The target is a BolA protein from Chytridiomycetes: MPGPMYSRIEEKLRTALQPTTLEIVDDSAKHKGHAAMRGVTGGETHFRVTAVSPKFEGKPAVQRHKLVYEILDQELKNGLHALSITAKTPAEYQKLQGS

The starting binder is a 126-residue nanobody, numbered sequentially rather than by an antibody scheme: QVQLVESGGGLVQPGGSLRLSCAASGSIENIFGRGWYRQAPGKQRELVAHISGDGKTDYADSVKGRFTISRDNAKNTVYLQMNSLKPEDTAVYYCNEHRKSYSADGDTVTIGEPSWGQGTQVTVSS

This is the structural model for those sequences.
């Protein structure tokens, strides 16, 4: 079962972006090889997101990234340590699938 | 590696003021944001104030109207002006900084692990 941070990220991105593809990877376990028990229950601190949305059409990549991290602003201030964002239009994503 | 050094803490009476400074060693480029956080004994660290790379500010409800975050990019320094201090504001205050980086093709941004200062003690006591 995904944890509460994963679910919050998914809900916010689906609501705001209506993505045609949304991939969310919780990488927190790969970064817990030490004092991972620093009082963090659940330990959801590192995520990689690929969002594919028609709402990115006509926007350069920097503007797409800004839209995504503005949607997740509160999470980045309160518990999310790291976030990687890849933002594509459906046409761009379709070309990658055809490679 | 970015180093952050807080200063300006101390002992002050209720109703008093302090100004905290956070001097950073890194470039001012690619800053996602900087924040002030505080941790009282036995409590979780909490956000106090945040300023984004583009200058937008945000505050915890408990400090709105009393605390002001600001920056001086020429000095690579972030400030927290704390007015009308209460005993409940007693804590170690930490600054942090999130940086962003881009993949070689520009398609991916990463907002990385924050850098933290070592903290400065603020004590509000009569």
């Amino acid at each position: 079962m995904p944890g509460p941070m994963y679910s919050r990220i998914e809900e916010k991105l689906r609501t705001a972006l209506q993505p045609t593809t949304l991939e969310i990877v919780d990488d927190s376990a790969k970064h817990k090889g030490h004092a991972a028990m620093r009082g963090v229950t659940g330990g959801e601190t590192h995520f990689r997101v690929t969002a594919v949305s028609p709402k990115f059409e006509g926007k350069p990549a920097v503007q797409r990234h800004k839209l995504v991290y503005e949607i997740l602003d509160q999470e980045l201030k309160n518990g999310l340590h790291a976030l990687s964002i890849t933002a594509k239009t459906p046409a761009e994503y379709q070309k990658l699938q055809g490679s | 590696q970015v180093q952050l050094v807080e200063s300006g803490g101390g002992l002050v009476q209720p109703g008093g003021s302090l100004r905290l400074s956070c001097a950073a060693s890194g470039s001012i480029e690619n800053i996602f944001g900087r924040g002030w956080y505080r941790q009282a004994p036995g409590k979780q660290r909490e956000l106090v104030a945040h300023i984004s790379g583009d200058g937008k500010t945000d505050y915890a409800d408990s400090v709105k109207g009393r605390f002001t975050i600001s920056r001086d990019n020429a000095k690579n320094t972030v400030y927290l002006q704390m007015n009308s201090l209460k005993p409940e504001d007693t804590a170690v205050y930490y600054c942090n900084e999130h940086r962003k980086s881009y993949s070689a093709d520009g398609d991916t941004v990463t907002i990385g692990e924050p850098s933290w200062g070592q903290g400065t003690q603020v004590t509000v006591s009569s």

The target site combines a strand, Ala82 to Lys88, with helical residues including His65, Tyr69, Leu76 and Lys77, and a loop bearing Leu80 and His81. The nanobody's CDR3 pairs with the strand through backbone hydrogen bonds, while CDR1, CDR2 and the framework meet the helical part.

All structures and binding outcomes here are computed, not measured. Each variant swaps binder residues in the reference, the best design so far, and is compared with it.

## Variant 1

CDR3's Asp107 forms a salt bridge with target Lys88, and its backbone hydrogen-bonds to target His65. Would Asp107→Ser give a stronger or weaker predicted binder?

Weaker, so the starting design remains the reference. Serine keeps the backbone bond but loses the salt bridge, suggesting that the negative charge matters.

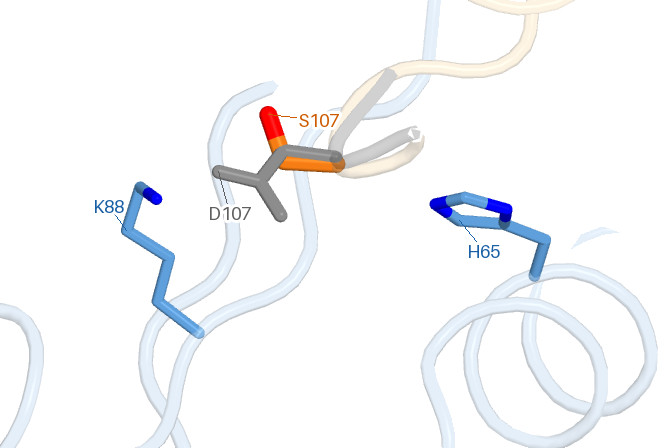
Asp107→Ser, with the old side chain gray, the new one orange, and target His65 and Lys88 blue. Each close-up shows one of several predicted models, with close polar atoms joined by dashes; some don't hold up in repeat predictions, and the text doesn't count them.

## Variant 2

Glu113 in CDR3 hydrogen-bonds to target His46. Is Glu113→Pro predicted to be beneficial, detrimental or neutral?

Neutral, and the swap is not kept. Proline gives up the hydrogen bond and rests against target Ala82, apparently an even trade.

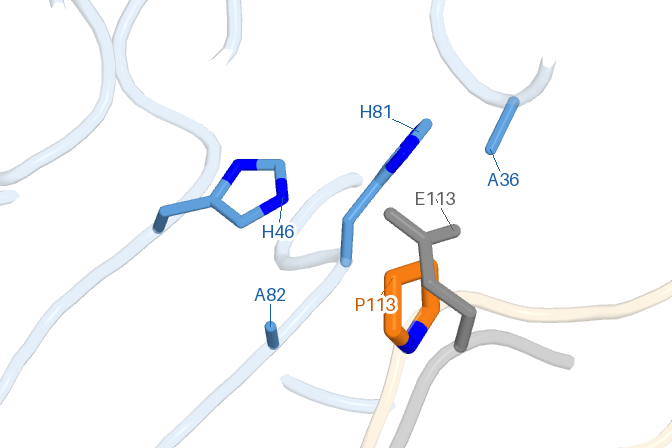
Glu113→Pro beside target His46, His81 and Ala82.

## Variant 3

Next to Glu113 and its bond to target His46, binder Pro114 lies against target His81. Do Glu113→Asp and Pro114→Arg together do anything to binding?

Yes, they strengthen predicted binding, and this becomes the reference. Asp113 hydrogen-bonds to target His34 and His46. Arg114 bonds to the backbone of target Leu76, Lys77, Leu80 and His81, while binder His98 and Tyr102 gain packing. Arginine's hydrogen-bond donors may suit exposed backbone carbonyls, but either swap could be responsible.

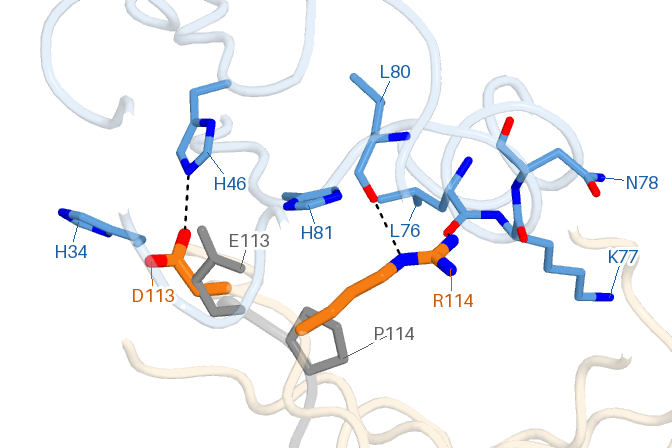
Glu113→Asp and Pro114→Arg with target His34, His46, Leu76, Lys77, Leu80 and His81.

## Variant 4

In CDR3, Lys100 grazes target Tyr69, Ile111 packs against target Tyr69 and Leu76, and Arg114 bonds to the backbone around the target loop. Is binding better after Lys100→Met, Ile111→Thr and Arg114→Phe, or not?

It is predicted to be far worse, and the reference stands. No reliable pose emerges, so the new contacts are unknown. Losing isoleucine's hydrophobic bulk or arginine's hydrogen bonds could plausibly account for it.

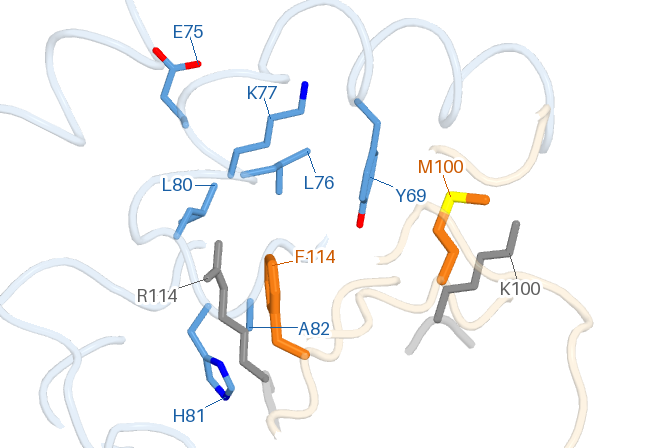
Arg114→Phe and Lys100→Met with target Tyr69, Leu76, Lys77 and His81.

## Variant 5

His98 in CDR3 touches target Leu76 and His81 and hydrogen-bonds to the target backbone at Leu80 and His81. Could you say whether His98→Lys is favourable for binding?

It is predicted to be favourable, and is carried forward. Lys98 keeps the packing and bonds to the backbone of target Leu76 and Leu80, which binder Arg114 releases. Binder Asp58 also gains a bond to target Gln74. A flexible, positively charged side chain probably suits the carbonyls where the helix ends.

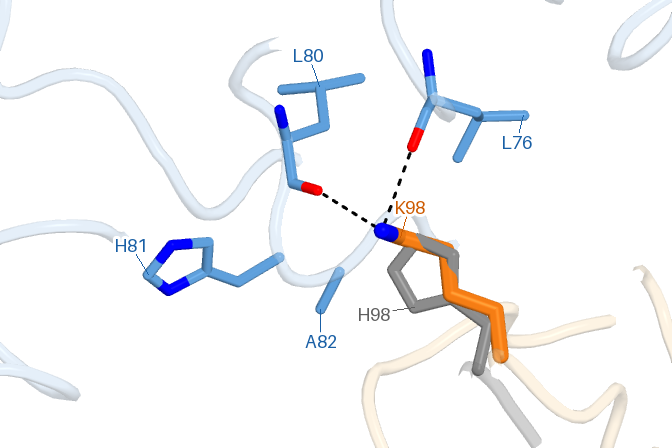
His98→Lys among target Leu76, Leu80, His81 and Ala82.

## Variant 6

CDR2's Asp54 now has no stable contact. In CDR3, Tyr102 brushes target Val62 and His65, and Gly112 brushes target His81 and Ala82. In which direction, if any, do Asp54→Gly, Tyr102→Val and Gly112→Asn move binding?

Neither way, by the prediction, so the reference stays. Gly54 and Val102 find no lasting partner, Asn112 meets target Ala82, and binder Asp58 loses its bond to target Gln74. These positions seem peripheral, although small effects could cancel.

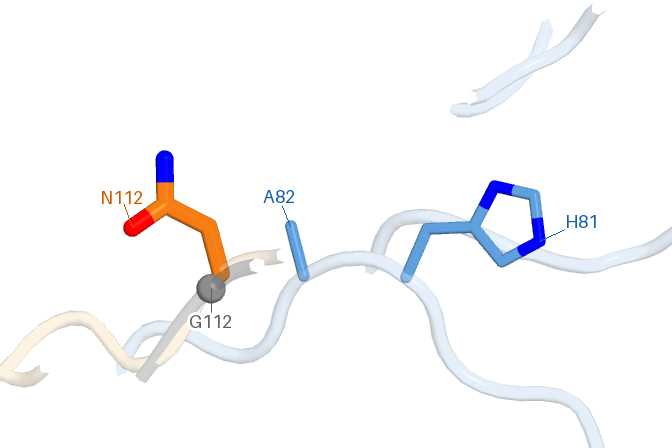
Gly112→Asn next to target His81 and Ala82.

## Variant 7

Binder Ile111 sits against target Tyr69 and Leu76, its backbone paired with target Leu83. With Ile111→Leu, would you expect a stronger or weaker binder?

Neither: predicted binding is comparable, and isoleucine stays. Leucine makes the same contacts, though binder Lys98 loses its packing with target His81. The patch appears to accept either hydrophobic shape at this size.

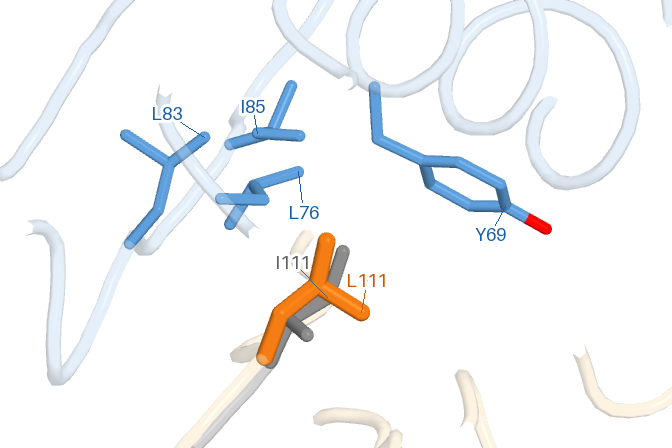
Ile111→Leu with target Tyr69, Leu76, Leu83 and Ile85.

## Variant 8

CDR3's Val109 nestles against target His65 and Ile85, while binder Tyr102 and Gly112 only skim the surface. Which label fits Tyr102→Phe, Val109→Phe and Gly112→Leu: beneficial, detrimental or neutral?

Strongly detrimental in the prediction, so none is kept. Phe109 keeps its backbone pairing but packs against target His65 and Tyr69, leaving Ile85. Leu112 touches target Ala82, Phe102 has no stable contact, and binder Lys98 and Lys100 lose packing. The ring at 109 may be too bulky, though its effect is not isolated.

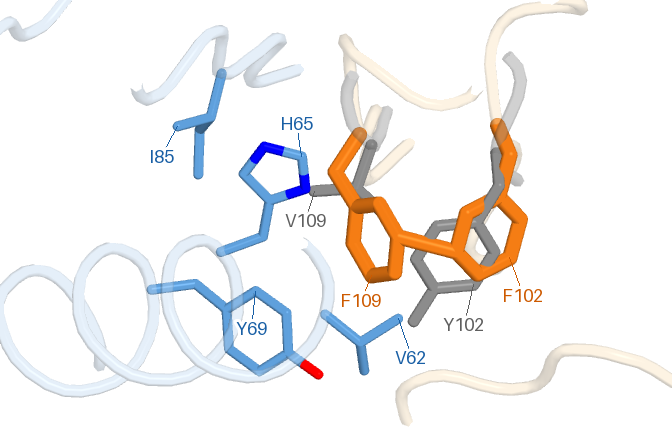
Val109→Phe and Tyr102→Phe with target Val62, His65, Tyr69 and Ile85.

## Variant 9

CDR1's Phe32 covers target Tyr69 and Leu76. Binder Gly112 skims target His81 and Ala82, and binder Asp113 packs and pairs backbones with that histidine. Do Phe32→Tyr, Gly112→Ser and Asp113→Gly affect binding at all?

Not really, according to the prediction, and the reference holds. Tyr32 retains the packing and adds a hydrogen bond to target Asp73, Ser112 meets target Ala82, and Gly113 preserves the backbone pairing. Keeping the ring and that pairing may be enough.

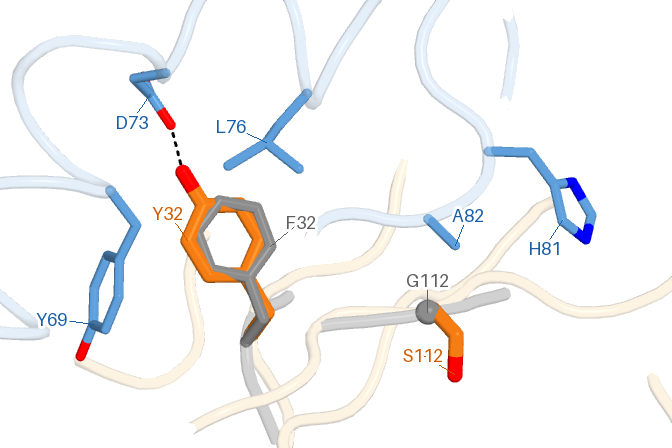
Phe32→Tyr and Gly112→Ser with target Tyr69, Asp73, Leu76, His81 and Ala82.

## Variant 10

Binder Lys100 now touches and hydrogen-bonds to target Tyr69, Val109 contacts target His65 and Ile85, and Arg114 has no stable partner. After Lys100→Met, Val109→Leu and Arg114→Pro, is binding better or not?

Better, the prediction says, and all three enter the reference. Met100 lies against target Tyr69, Leu109 spans target His65 and Tyr69, and the restored Pro114 meets target His81. Among other shifts, binder Asp54 regains a salt bridge with target Lys66. Fuller hydrophobic cover of the tyrosine is a plausible reason, but no single swap can be credited.

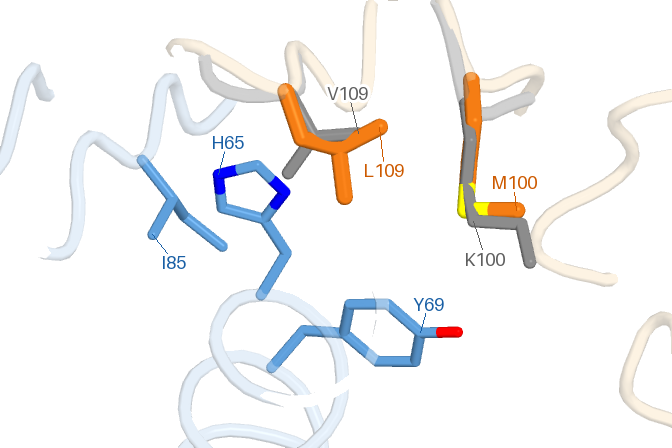
Val109→Leu and Lys100→Met beside target His65, Tyr69 and Ile85.

## Variant 11

CDR1's Ile31 makes no lasting contact. In CDR3, Lys98 bonds to the backbone of target Leu76, Leu80 and His81, and Thr110 bonds to target Ser84. Would you judge Ile31→Val, Lys98→Arg and Thr110→Glu favourable?

No, they are predicted to be unfavourable and are dropped. Arg98 and Glu110 keep those hydrogen bonds, and Val31 remains uninvolved. However, Arg98 lacks lysine's packing against target His81, and binder Met100 loses its packing with target Tyr69. Arginine's broader tip may fit less well, though the other swaps could contribute.

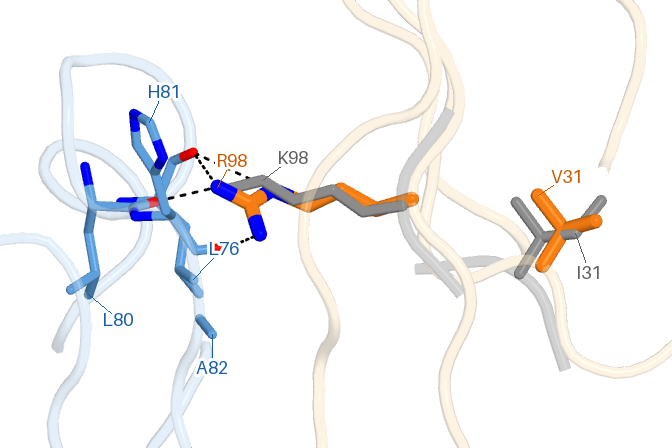
Lys98→Arg and Ile31→Val, shown with target Leu76, Leu80, His81 and Ala82.

## Variant 12

In CDR3, Gly106 grazes target Ala61 and His65, Asp113 bonds to target His46, and Pro114 rests on target His81. Which way, if any, does binding move with Gly106→Pro, Asp113→Ser and Pro114→Leu?

Downward in the prediction, leaving the reference unchanged. Pro106 stays marginal, Ser113 turns to target His81, and Leu114 has no steady partner. Contacts to target Lys66 and Lys77 also lapse. Losing proline's fit at 114 may be part of the cost.

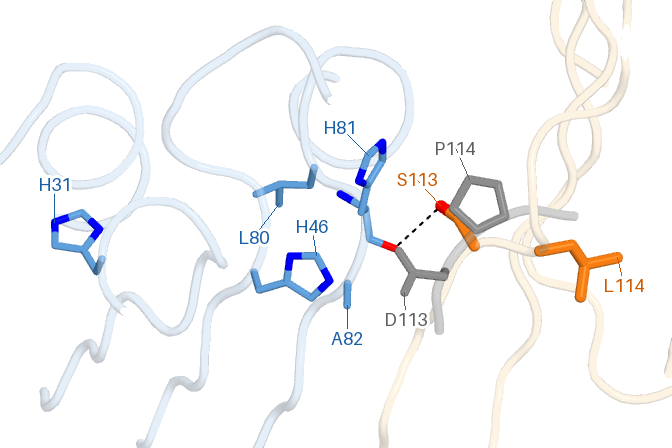
Asp113→Ser and Pro114→Leu near target His46, Leu80, His81 and Ala82.

## Variant 13

Binder Gly106 lies at the interface's edge, Asp107 bonds to target His65 and Lys88, and Leu109 contacts target His65 and Tyr69. Would Gly106→Ser, Asp107→Asn and Leu109→Tyr make a stronger or weaker binder?

A far weaker one is predicted, and it is set aside. Ser106 and Asn107 only brush the target strand, with the salt bridge gone. Tyr109 keeps target His65 but trades target Tyr69 for Ala61 and Val62. The lost charge and an oversized ring may both contribute.

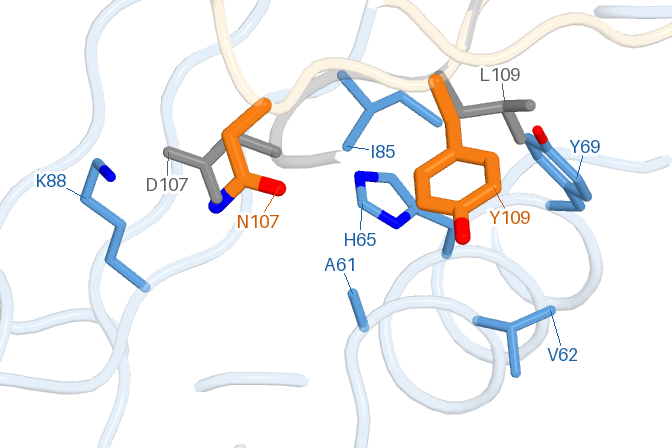
Leu109→Tyr and Asp107→Asn with target Ala61, Val62, His65, Tyr69 and Lys88.

## Variant 14

Along CDR3, Gly106 makes only glancing contact, Thr108 hydrogen-bonds to target Thr86, and Ile111 covers target Tyr69 and Leu76. Are Gly106→Asn, Thr108→Asn and Ile111→Lys beneficial, detrimental or neutral?

Severely detrimental to predicted binding, so the reference remains. The complex cannot be modelled with confidence, leaving no contacts to interpret. Placing a charge against a hydrophobic patch makes Lys111 the likeliest cause.

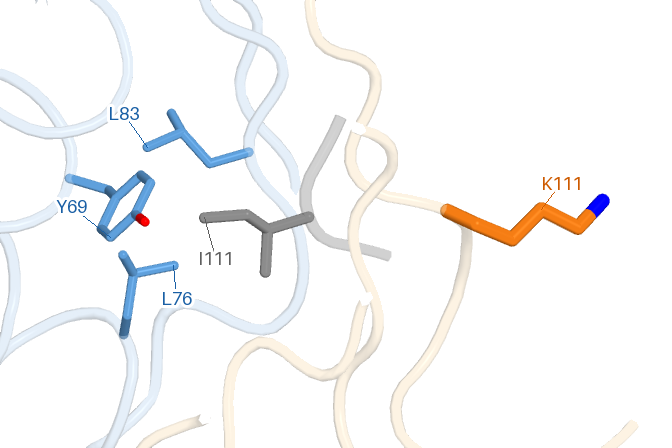
Ile111→Lys, overlaid on the reference pose, with target Tyr69, Leu76 and Leu83.

## Variant 15

Between them, binder Leu109 and Ile111 cover target His65, Tyr69 and Leu76. Do Leu109→Gln and Ile111→Val change binding at all?

Yes, they greatly weaken predicted binding, and neither is adopted. Both keep their backbone pairing, and Gln109 adds hydrogen bonds to target Tyr69. But Val111 falls short of target Leu76, and binder Met100 loses its packing on the tyrosine. Polar bonds seem a poor substitute for hydrophobic cover here.

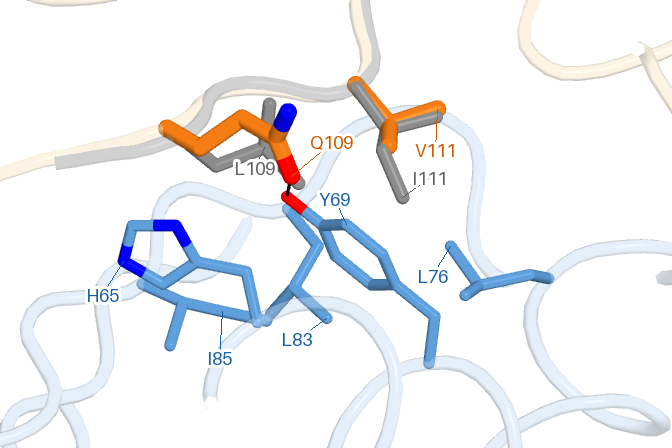
Leu109→Gln and Ile111→Val with target His65, Tyr69, Leu76, Leu83 and Ile85.

## Variant 16

Binder Tyr102 skims target Val62 and His65, Asp107 pairs with target Lys88, and Pro114 touches target His81. Does binding improve with Tyr102→Asn, Asp107→Leu and Pro114→Val, or not?

No, it is predicted to worsen, and the reference is retained. Asn102 stays marginal, Val114 makes no stable contact, and Leu107 keeps only its backbone bond to target His65. As with serine at 107, the missing salt bridge is a likely contributor.

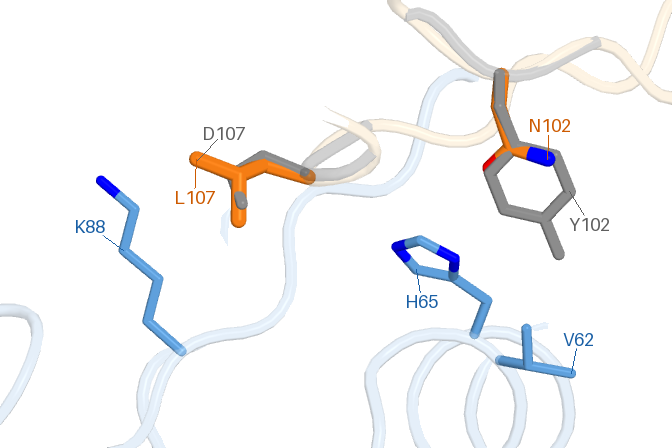
Asp107→Leu and Tyr102→Asn beside target Val62, His65 and Lys88.

## Variant 17

Binder Phe32 lies against target Tyr69 and Leu76, and Leu109 against target His65 and Tyr69. For Phe32→Met with Leu109→Thr, what is the direction of any change in binding?

Sharply downward in the prediction, so neither is kept. Met32 reaches target Tyr69 but not Leu76. Thr109 retains leucine's partners and hydrogen-bonds to the tyrosine, while binder Asp54 loses its salt bridge. Reduced hydrophobic bulk over this patch is again the probable cost.

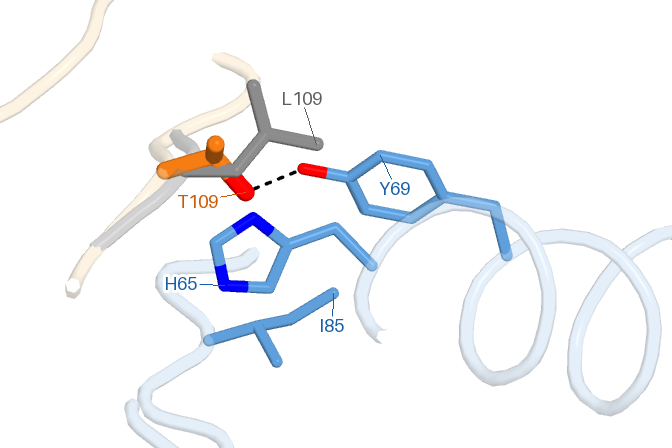
Leu109→Thr with target His65, Tyr69 and Ile85.

## What the target wants

The best design is variant 10, predicted to bind far better than the start and with a confidently modelled interface. It carries His98→Lys, Lys100→Met, Val109→Leu and Glu113→Asp, with position 114 back at proline.

Its sequence is: QVQLVESGGGLVQPGGSLRLSCAASGSIENIFGRGWYRQAPGKQRELVAHISGDGKTDYADSVKGRFTISRDNAKNTVYLQMNSLKPEDTAVYYCNEKRMSYSADGDTLTIGDPSWGQGTQVTVSS

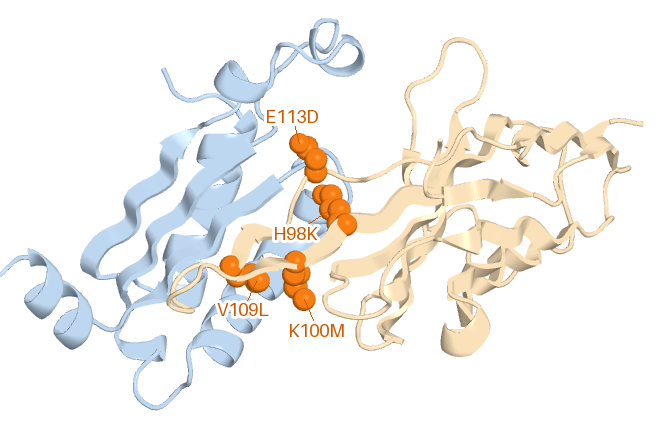
The whole final complex, with the target pale blue, the binder pale orange, and side chains that differ from the start as orange spheres.

The predictions favour a CDR3 that pairs with the target strand at Leu83 and Ile85 while hydrophobic side chains cover target His65, Tyr69 and Leu76. On the binder, that means a medium aliphatic residue such as leucine at 109, isoleucine or leucine at 111, and probably an aromatic ring at 32, with methionine fitting alongside at 100.

Around this core, they favour binder Asp107 opposite target Lys88, and binder Lys98 against the backbone of target Leu76, Leu80 and His81. Each is supported by a swap made alone. Binder positions 112 and 113 appear more tolerant, and both proline and arginine occur at 114 in improved designs.

The predictions argue against removing the charge at 107, placing aromatic or polar residues at 109, or putting smaller or charged residues at 111. The last two cautions rest on combined swaps, but every variant with such a change is predicted to bind far worse.